# Side-chain replacements in a minibinder against a Vibrio H-NS family protein

Target, an H-NS family nucleoid-associated regulatory protein from Vibrio: MDNNLKNTLLNIKNFRVAVKDFSVDELLETKEKLARLIDEAKAKAEAKKKEQEEQQRVLNEAAAILKASGLSIDMLGEHIKQSKPQKAKRPNKYQYVDENGKDRRWTGQGRTPKAIQDKLDQGAKLEDFLIQPEQ

Starting binder, 81 residues: SMLEREVESGLAELERKLVEANPSPNVRKQIQSIIDQIRDYFYENPDLTDQELRTLIIQQKVLIMVLERVLAINKKYAPYQ

Co-folded model of the target and the binder:
């Protein structure tokens, strides 16, 4: 949408000039079209709100089901409400792009990430993934 | 091991399904956070027992089911878009 058109419609003085040659019938037609657009915008907003609420309910139900079954699911739902900071992690030493194209970091400890291992198997060196020190 | 490969496969599937389902931003952020915690726990702990690995796999399967239900919810509301 052109910002100039938006400014015209939202300012009564500009709007009056823009419609100065409209007949009463043309003004009524404009009113009815705008009313339809308002109804459509309201329905879209309400649907989006309900969609998010249903999605949240599904996620919460999954957490509750696992908890009721005796499986720990603190990672699934309740971890997001924890205020306690995680214990300090070792600094990341490497960076890479995973199999989905996402940028990731790795400490060098624990398991070698699949994307790094695949590249090493193809002849890459671990040094190729080192994070450049910040200047 | 076979369980370790299943955890890795499940993480990749979760990322793909999160993109496909494209939940509302707040829900997407919550699900991504859970996926990242499963990933961090798995990769930071190379000596997980089979029981611990099966627990991660169960968590992944539950989250996949959530994403499949989100996709169905999205189809329900598609006519309002």
């Amino acid at each position: 949408m052109d910002n100039n058109l938006k400014n015209t419609l939202l300012n009564i003085k500009n709007f009056r000039v823009a419609v100065k040659d409209f007949s009463v019938d043309e003004l009524l037609e404009t009113k009815e079209k705008l009313a339809r657009l308002i109804d459509e915008a309201k329905a879209k907003a309400e649907a989006k709100k309900k969609e998010q609420e249903e999605q949240q309910r599904v996620l919460n139900e999954a957490a509750a089901i696992l908890k009721a079954s005796g499986l720990s699911i603190d990672m699934l739902g309740e971890h997001i409400k924890q205020s306690k900071p995680q214990k300090a992690k070792r600094p990341n030493k490497y960076q890479y792009v995973d199999e989905n194209g996402k940028d990731r970091r790795w400490t060098g400890q624990g398991r070698t990430p699949k994307a790094i291992q695949d590249k090493l198997d193809q002849g890459a060196k671990l040094e190729d993934f080192l994070i450049q020190p910040e200047q | 091991s076979m369980l370790e490969r299943e955890v890795e496969s499940g993480l990749a599937e979760l990322e793909r399904k999160l993109v496909e389902a494209n939940p509302s931003p707040n829900v997407r952020k919550q699900i991504q956070s859970i996926i990242d915690q499963i990933r961090d726990y798995f990769y930071e702990n190379p000596d997980l027992t089979d029981q611990e690995l099966r627990t991660l796999i169960i968590q992944q399967k539950v989250l996949i089911m959530v994403l499949e239900r989100v996709l169905a919810i999205n189809k329900k509301y598609a006519p309002y878009q």

The site had two parts. Binder helices 2 and 3 lay against the target's largely helical stretch from Ala47 to Leu76, while helices 1 and 2 reached its Lys102, Arg104 and the loop around Arg111.

All structures and binding changes below were computed rather than observed. Each variant was compared with the reference, the best design up to that point, and its replacements were dropped unless stated otherwise. Residues belong to the binder unless marked as the target's.

## Threonine in place of Asn26, tyrosine in place of Leu48

Predicted affinity was essentially unchanged. Position 26 stayed peripheral. The larger loop residue Tyr48 packed against target Arg111, but the backbones of Phe42 and Asn45 lost their hydrogen bonds to that arginine, possibly offsetting the gain.

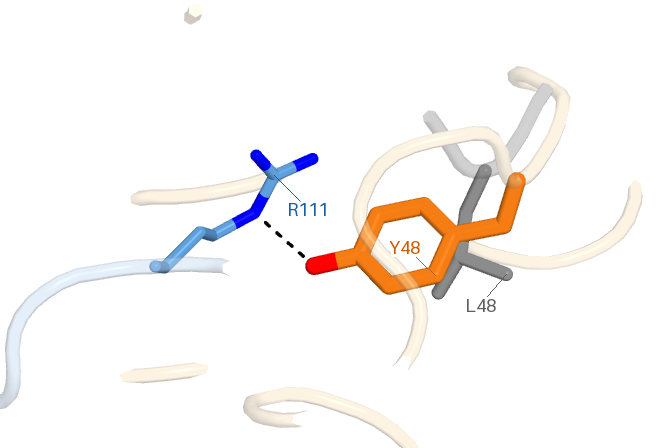
Tyrosine replacing Leu48 near target Arg111, with the old side chain gray, the new one orange and target residues blue. Only one of the repeated predictions is pictured each time, with dashes for its possible hydrogen bonds; the text follows the consensus of the predictions, so the two can differ.

## Leucine in place of Ser33, glutamate in place of Arg39

The modelled interaction held steady. In helix 2, Glu39 turned a like-charge encounter with target Arg104 into a salt bridge, while position 33 remained out of contact. Exposed ion pairs often yield little because water competes for both partners.

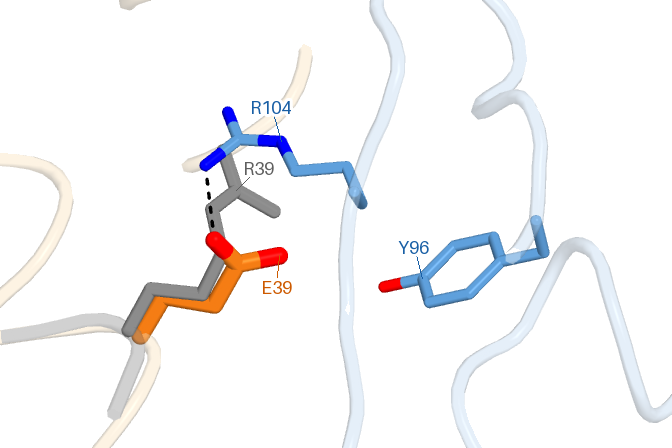
Glutamate replacing Arg39, with target Tyr96 and Arg104.

## Lysine in place of Arg39, tyrosine in place of Phe42

This pair was predicted to leave binding about the same. Lys39 still lay against target Arg104, which exchanged a salt bridge with Glu15 for one with Asp40. Tyr42 only grazed target Arg111, and Tyr43 lost its hold there.

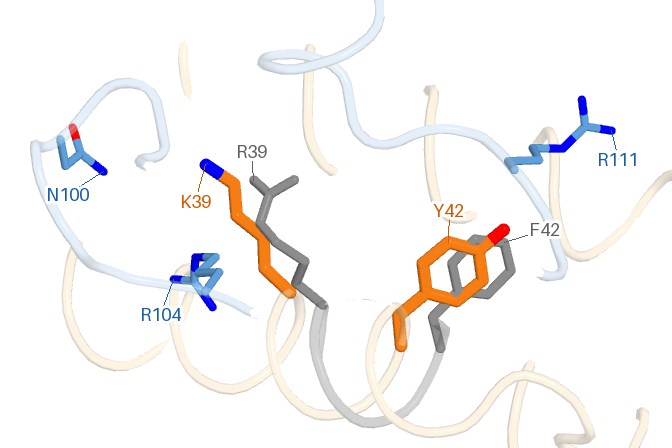
Lysine replacing Arg39 and tyrosine replacing Phe42, with target Asn100, Arg104 and Arg111.

## Tyrosine in place of Arg39, phenylalanine in place of Tyr80

No clear change in affinity was predicted. Tyr39 kept the packing on target Arg104 without the charge repulsion and hydrogen-bonded to target Tyr96. At the end of helix 3, Phe80 lost contact with target Ala47.

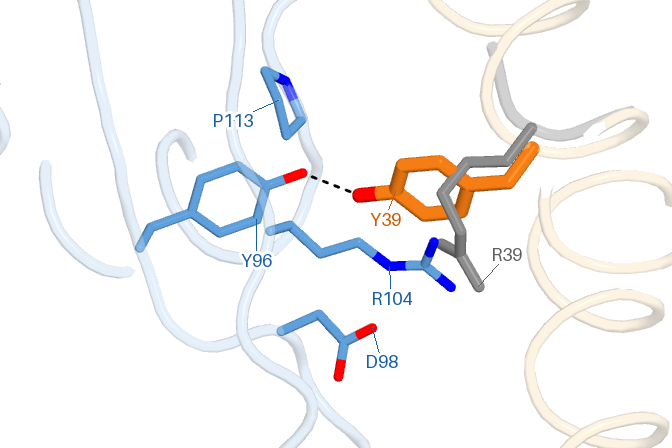
Tyrosine replacing Arg39, with target Tyr96, Asp98, Arg104 and Pro113.

## Tryptophan in place of Gln32 and Val66, glutamine in place of Arg39, isoleucine in place of Gln59

The variant was predicted to bind far more weakly. It had no reliable pose, so contacts could not identify the cause. Val66 had fitted against target Val58 and Leu59, where tryptophan may have been too bulky.

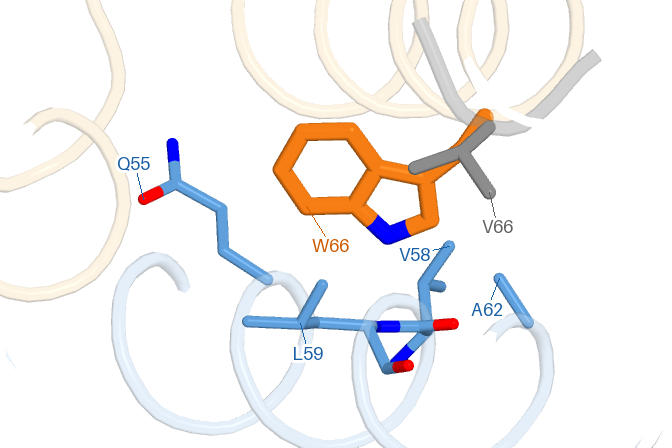
Tryptophan replacing Val66, with target Gln55, Val58, Leu59 and Ala62.

## Glutamine in place of Ser33, tryptophan in place of Arg69

Predicted binding stayed level. Position 33 again made no lasting contact. In helix 3, Trp69 preserved packing on target Val58 but gave up the salt bridge to target Glu61, suggesting that this ion pair was dispensable.

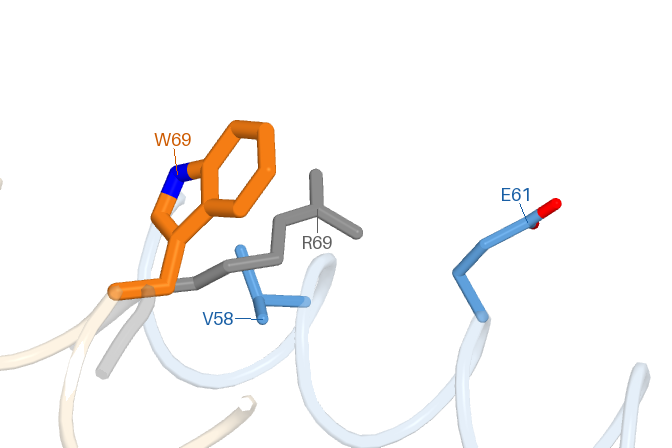
Tryptophan replacing Arg69, with target Val58 and Glu61.

## Glutamine in place of Glu4, asparagine in place of Gln37

The modelled interaction was about as strong as before. In helix 1, neutral Gln4 held target Arg111 through a hydrogen bond instead of a salt bridge. Asn37 traded a glancing contact with target Met75 for packing on target Ile80.

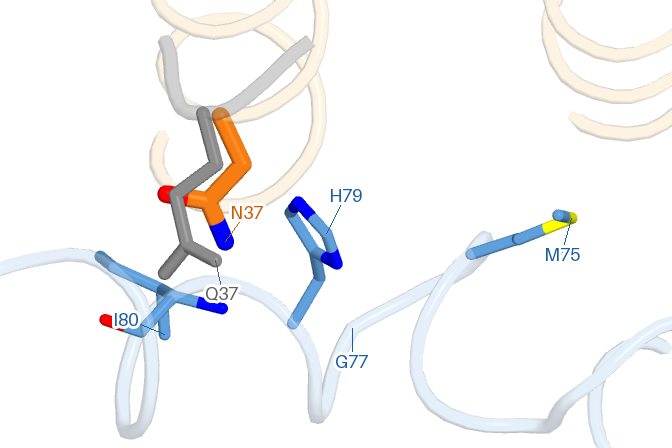
Asparagine replacing Gln37, with target Met75, Gly77, His79 and Ile80.

## Leucine in place of Val70, alanine in place of Tyr77

These helix 3 replacements were predicted to impair binding. Tyr77 had covered target Ala47, Lys50, Glu51 and Glu54, hydrogen-bonding to the last, whereas alanine reached only Glu51. Leu70 added contact with target Val58, but Val66 lost its own. Removing the ring was the likelier cause.

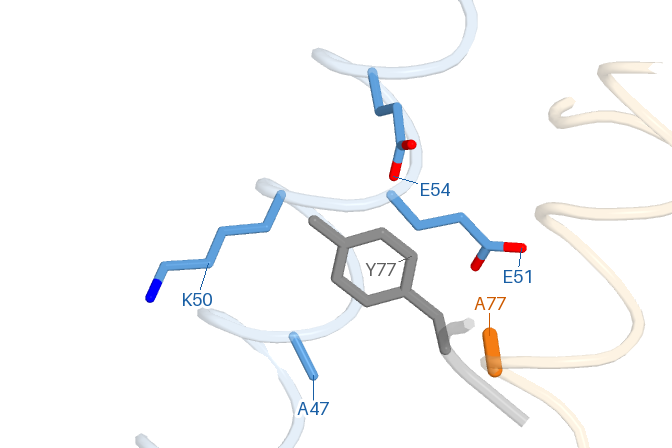
Alanine replacing Tyr77, with target Ala47, Lys50, Glu51 and Glu54.

## Aspartate in place of Gln30, leucine in place of Ile31

Predicted affinity hardly moved. Both helix 2 positions still packed on target Leu59, although Val66 no longer did. The shorter Asp30 lost the hydrogen bond to target Gln56, apparently at little cost.

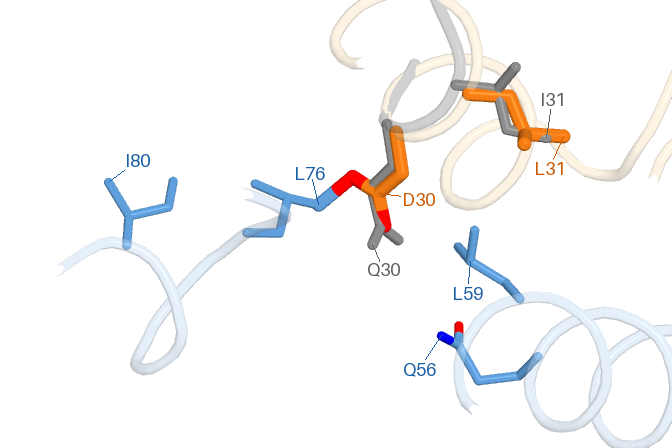
Aspartate replacing Gln30 and leucine replacing Ile31, with target Gln56, Leu59, Leu76 and Ile80.

## Lysine in place of Arg16, phenylalanine in place of Ile73

The modelled interaction got weaker. Position 16 had been marginal, but Ile73 had nestled among target Glu51, Glu54 and Gln55. Phe73 lay on target Glu54 and Val58 instead, and Lys76 lost its salt bridge to that glutamate. The rigid ring probably disturbed the fit between helices.

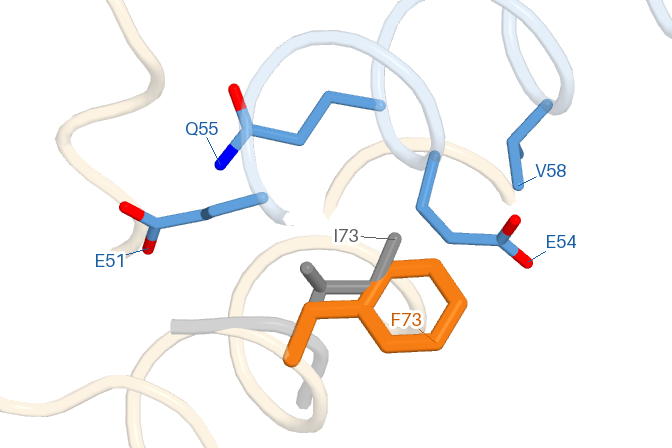
Phenylalanine replacing Ile73, with target Glu51, Glu54, Gln55 and Val58.

## Aspartate in place of Glu8 and Tyr80, arginine in place of Ser33, glutamine in place of Val66

Predicted affinity decreased. Positions 8 and 33 made little or no contact, and Asp80 let go of target Ala47. Gln66 shifted from target Leu59 toward Ala62, placing a polar amide on a hydrophobic patch, a plausible but unisolated cause.

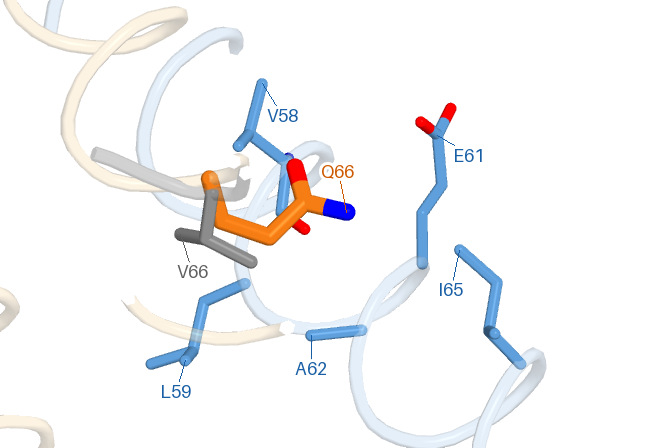
Glutamine replacing Val66, with target Val58, Leu59, Glu61, Ala62 and Ile65.

## Tyrosine in place of Ala12, glycine in place of Ile58

This pair was predicted to improve binding and was carried forward in the new reference. In helix 1, Tyr12 packed on target Glu99 and Asn100, which alanine had scarcely reached, and made a backbone hydrogen bond to the latter. Gly58 gave up faint contacts with target Leu66 and Leu71. The ring seemed the likelier contributor, although Gln37, Ile38 and Gln59 also found new partners around target Leu71.

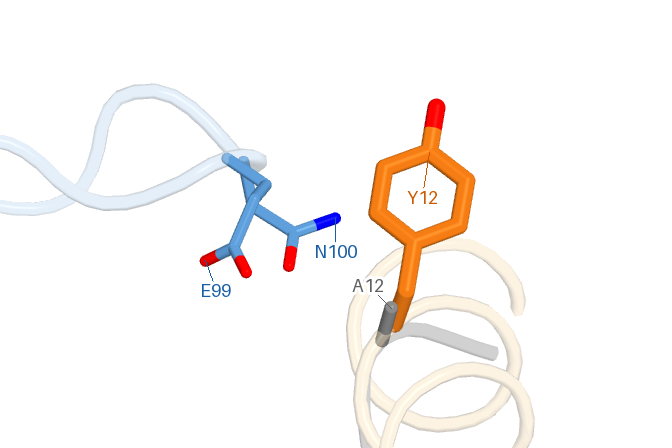
Tyrosine replacing Ala12, with target Glu99 and Asn100.

## Histidine in place of Pro23, asparagine in place of Ser24, phenylalanine in place of Ile31, lysine in place of Tyr77

Predicted affinity decreased sharply. Loop positions 23 and 24 disengaged, removing Ser24's hydrogen bonds to target Gln55, while Phe31 stayed on target Leu59. Lys77 only brushed target Glu51, so a complementary charge apparently could not stand in for the broad ring.

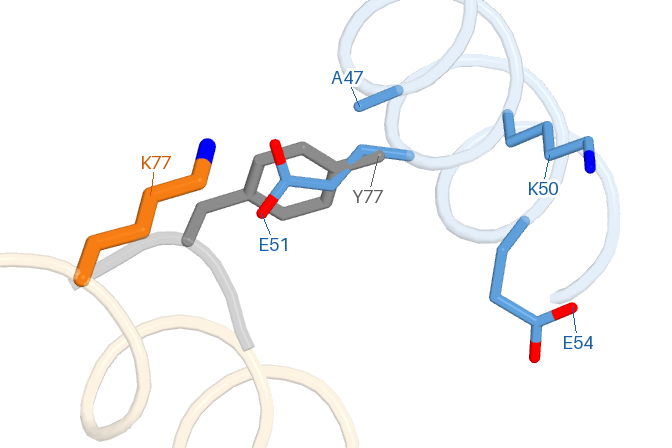
Lysine replacing Tyr77, with target Ala47, Lys50, Glu51 and Glu54.

## Glutamate in place of Ser24, isoleucine in place of Tyr41 and Thr55, asparagine in place of Gln59

The variant was predicted to bind more tightly and became the reference. Glu24 extended to target Lys48 and kept the backbone hydrogen bond to target Gln55, despite nearing target Glu51. Positions 41 and 55, previously almost uninvolved, now engaged the target: Ile41 met its Ile73, and Ile55 its Leu71 and Leu76. Asn59 moved its hydrogen bonding from target Ser69 to the backbone of target Leu71. Burial of this hydrophobic patch plausibly helped, though no replacement was tested alone.

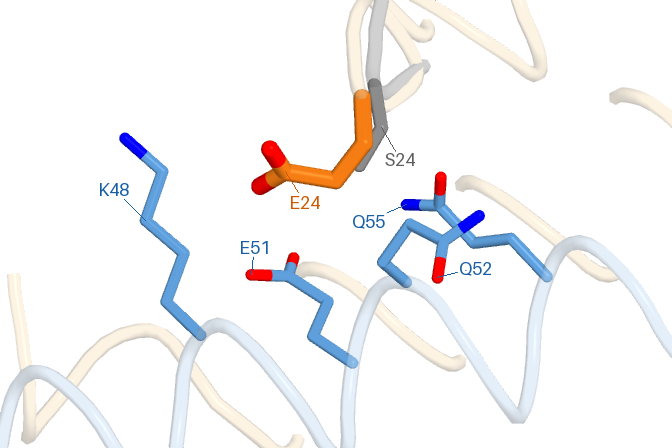
Glutamate replacing Ser24, with target Lys48, Glu51, Gln52 and Gln55.

## Valine in place of Gln30, glutamine in place of Asn45, glycine in place of Val62, lysine in place of Leu63

Together these were predicted to diminish binding greatly, and no trustworthy pose emerged. Gln30 and Asn45 had hydrogen-bonded to target Gln56 and Arg111, respectively, and Val62 had packed on target Ala62 and Leu66. Glycine and a charge at neighboring hydrophobic positions may have destabilized helix 3.

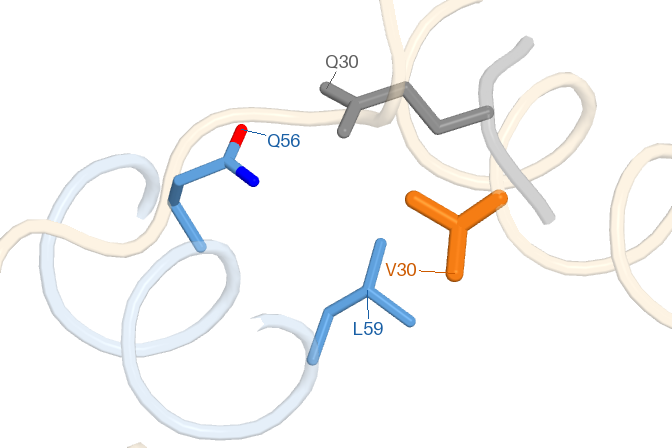
Valine replacing Gln30, overlaid on the reference pose, with target Gln56 and Leu59.

## Tyrosine in place of Glu8, aspartate in place of Glu24

The modelled interaction remained similar. Tyr8 kept contact with target Lys114 and added a hydrogen bond to target Glu99. The shorter Asp24 withdrew from both target Lys48 and the repelling Glu51, while retaining the backbone bond to target Gln55.

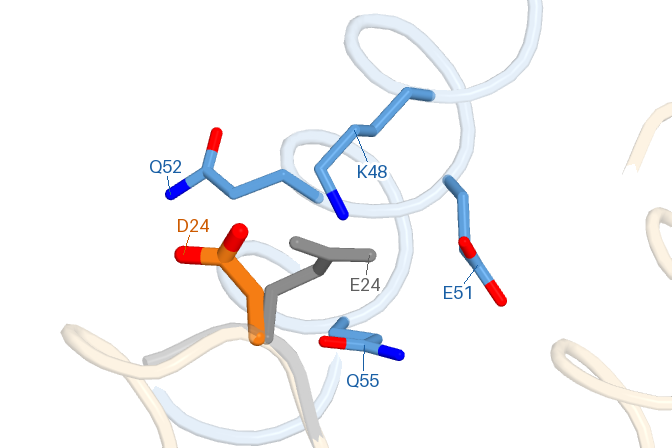
Aspartate replacing Glu24, with target Lys48, Glu51, Gln52 and Gln55.

## Valine in place of Ile38, leucine in place of Phe42

These smaller helix 2 residues were predicted to impair binding. Val38 still touched target Ile73 and Leu42 target Arg111, but the backbone hydrogen bond from position 42 disappeared. Looser packing may have mattered more, since earlier variants had tolerated losing that bond.

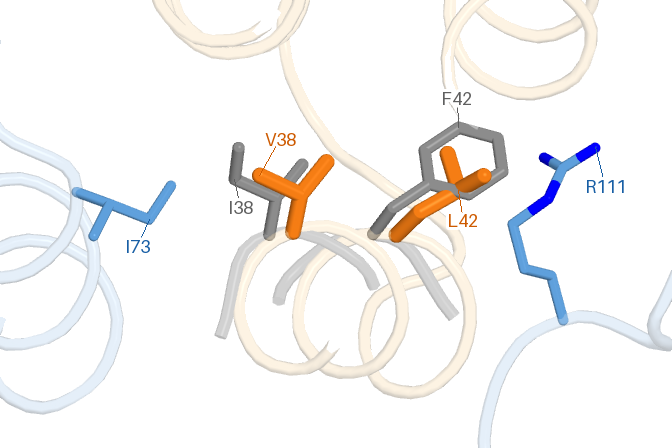
Valine replacing Ile38 and leucine replacing Phe42, with target Ile73 and Arg111.

## Glutamate in place of Tyr12, lysine in place of Arg39, tyrosine in place of Phe42, leucine in place of Tyr77

The modelled interaction got weaker. Glu12 left target Glu99 and Asn100, Tyr42 again only grazed target Arg111, and Leu77 retained just target Glu51. New salt bridges from Lys39 to target Asp98 and Glu99 did not compensate. Because the changes at 39 and 42 had previously been neutral together, the two lost tyrosines were the main suspects.

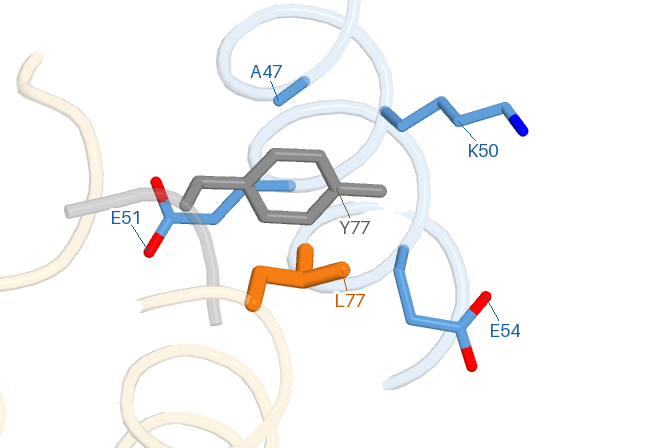
Leucine replacing Tyr77, with target Ala47, Lys50, Glu51 and Glu54.

## Glutamine in place of Lys29, isoleucine in place of Gly58

These replacements were predicted to boost binding, and both were kept. Position 29 made no lasting contact before or after. The restored Ile58 packed on target Leu71, and probably also steadied helix 3 better than flexible glycine had.

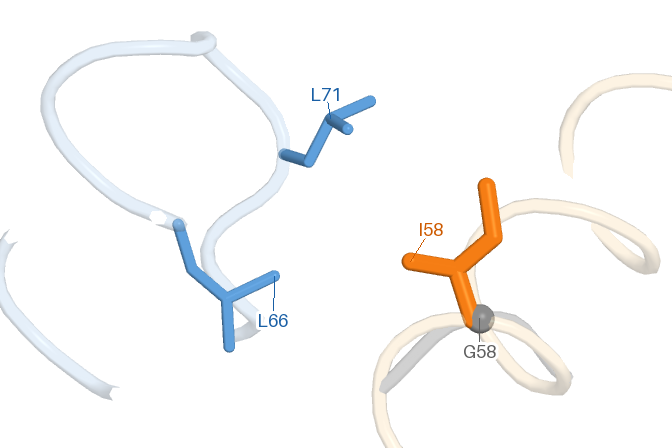
Isoleucine replacing Gly58, with target Leu66 and Leu71.

## The final design and what the target favored

The last variant was the best overall: SMLEREVESGLYELERKLVEANPEPNVRQQIQSIIDQIRDIFYENPDLTDQELRILIINQKVLIMVLERVLAINKKYAPYQ

It carried Tyr12, Glu24, Gln29, Ile41, Ile55 and Asn59, had a confidently modelled interface, and was predicted to bind far more tightly than the starting binder.

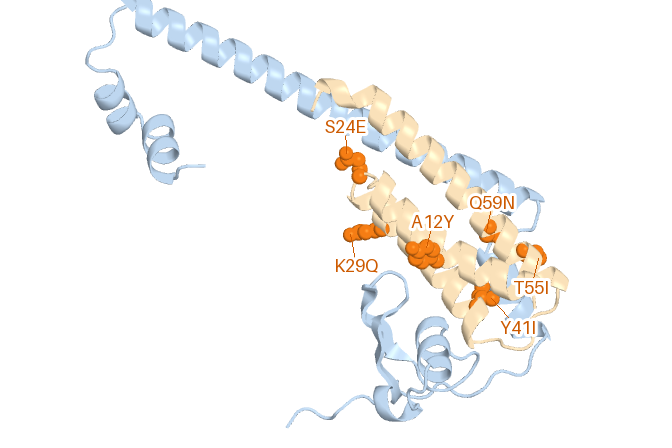
The final complex, with the target pale blue, the binder pale orange and side chains differing from the start as orange spheres.

Although replacements always came in groups, the predictions favored broad packing over added charge pairs. They favored tyrosine at 77, across target Ala47 to Glu54, and at 12, against target Glu99 and Asn100. Branched hydrophobic residues suited positions 38, 41, 55 and 58, around target Leu71, Ile73 and Leu76, and positions 62, 66 and 73, along the target's long helix. The best design also kept an aromatic residue at 42 beside target Arg111 and a backbone hydrogen bond from 24 to target Gln55.

Positions 4, 33, 39 and 69 tolerated different chemistry. The predictions argued against removing the ring at 77, placing bulky rings at 66 or 73, and introducing glycine or polar residues at 62, 63 and 66.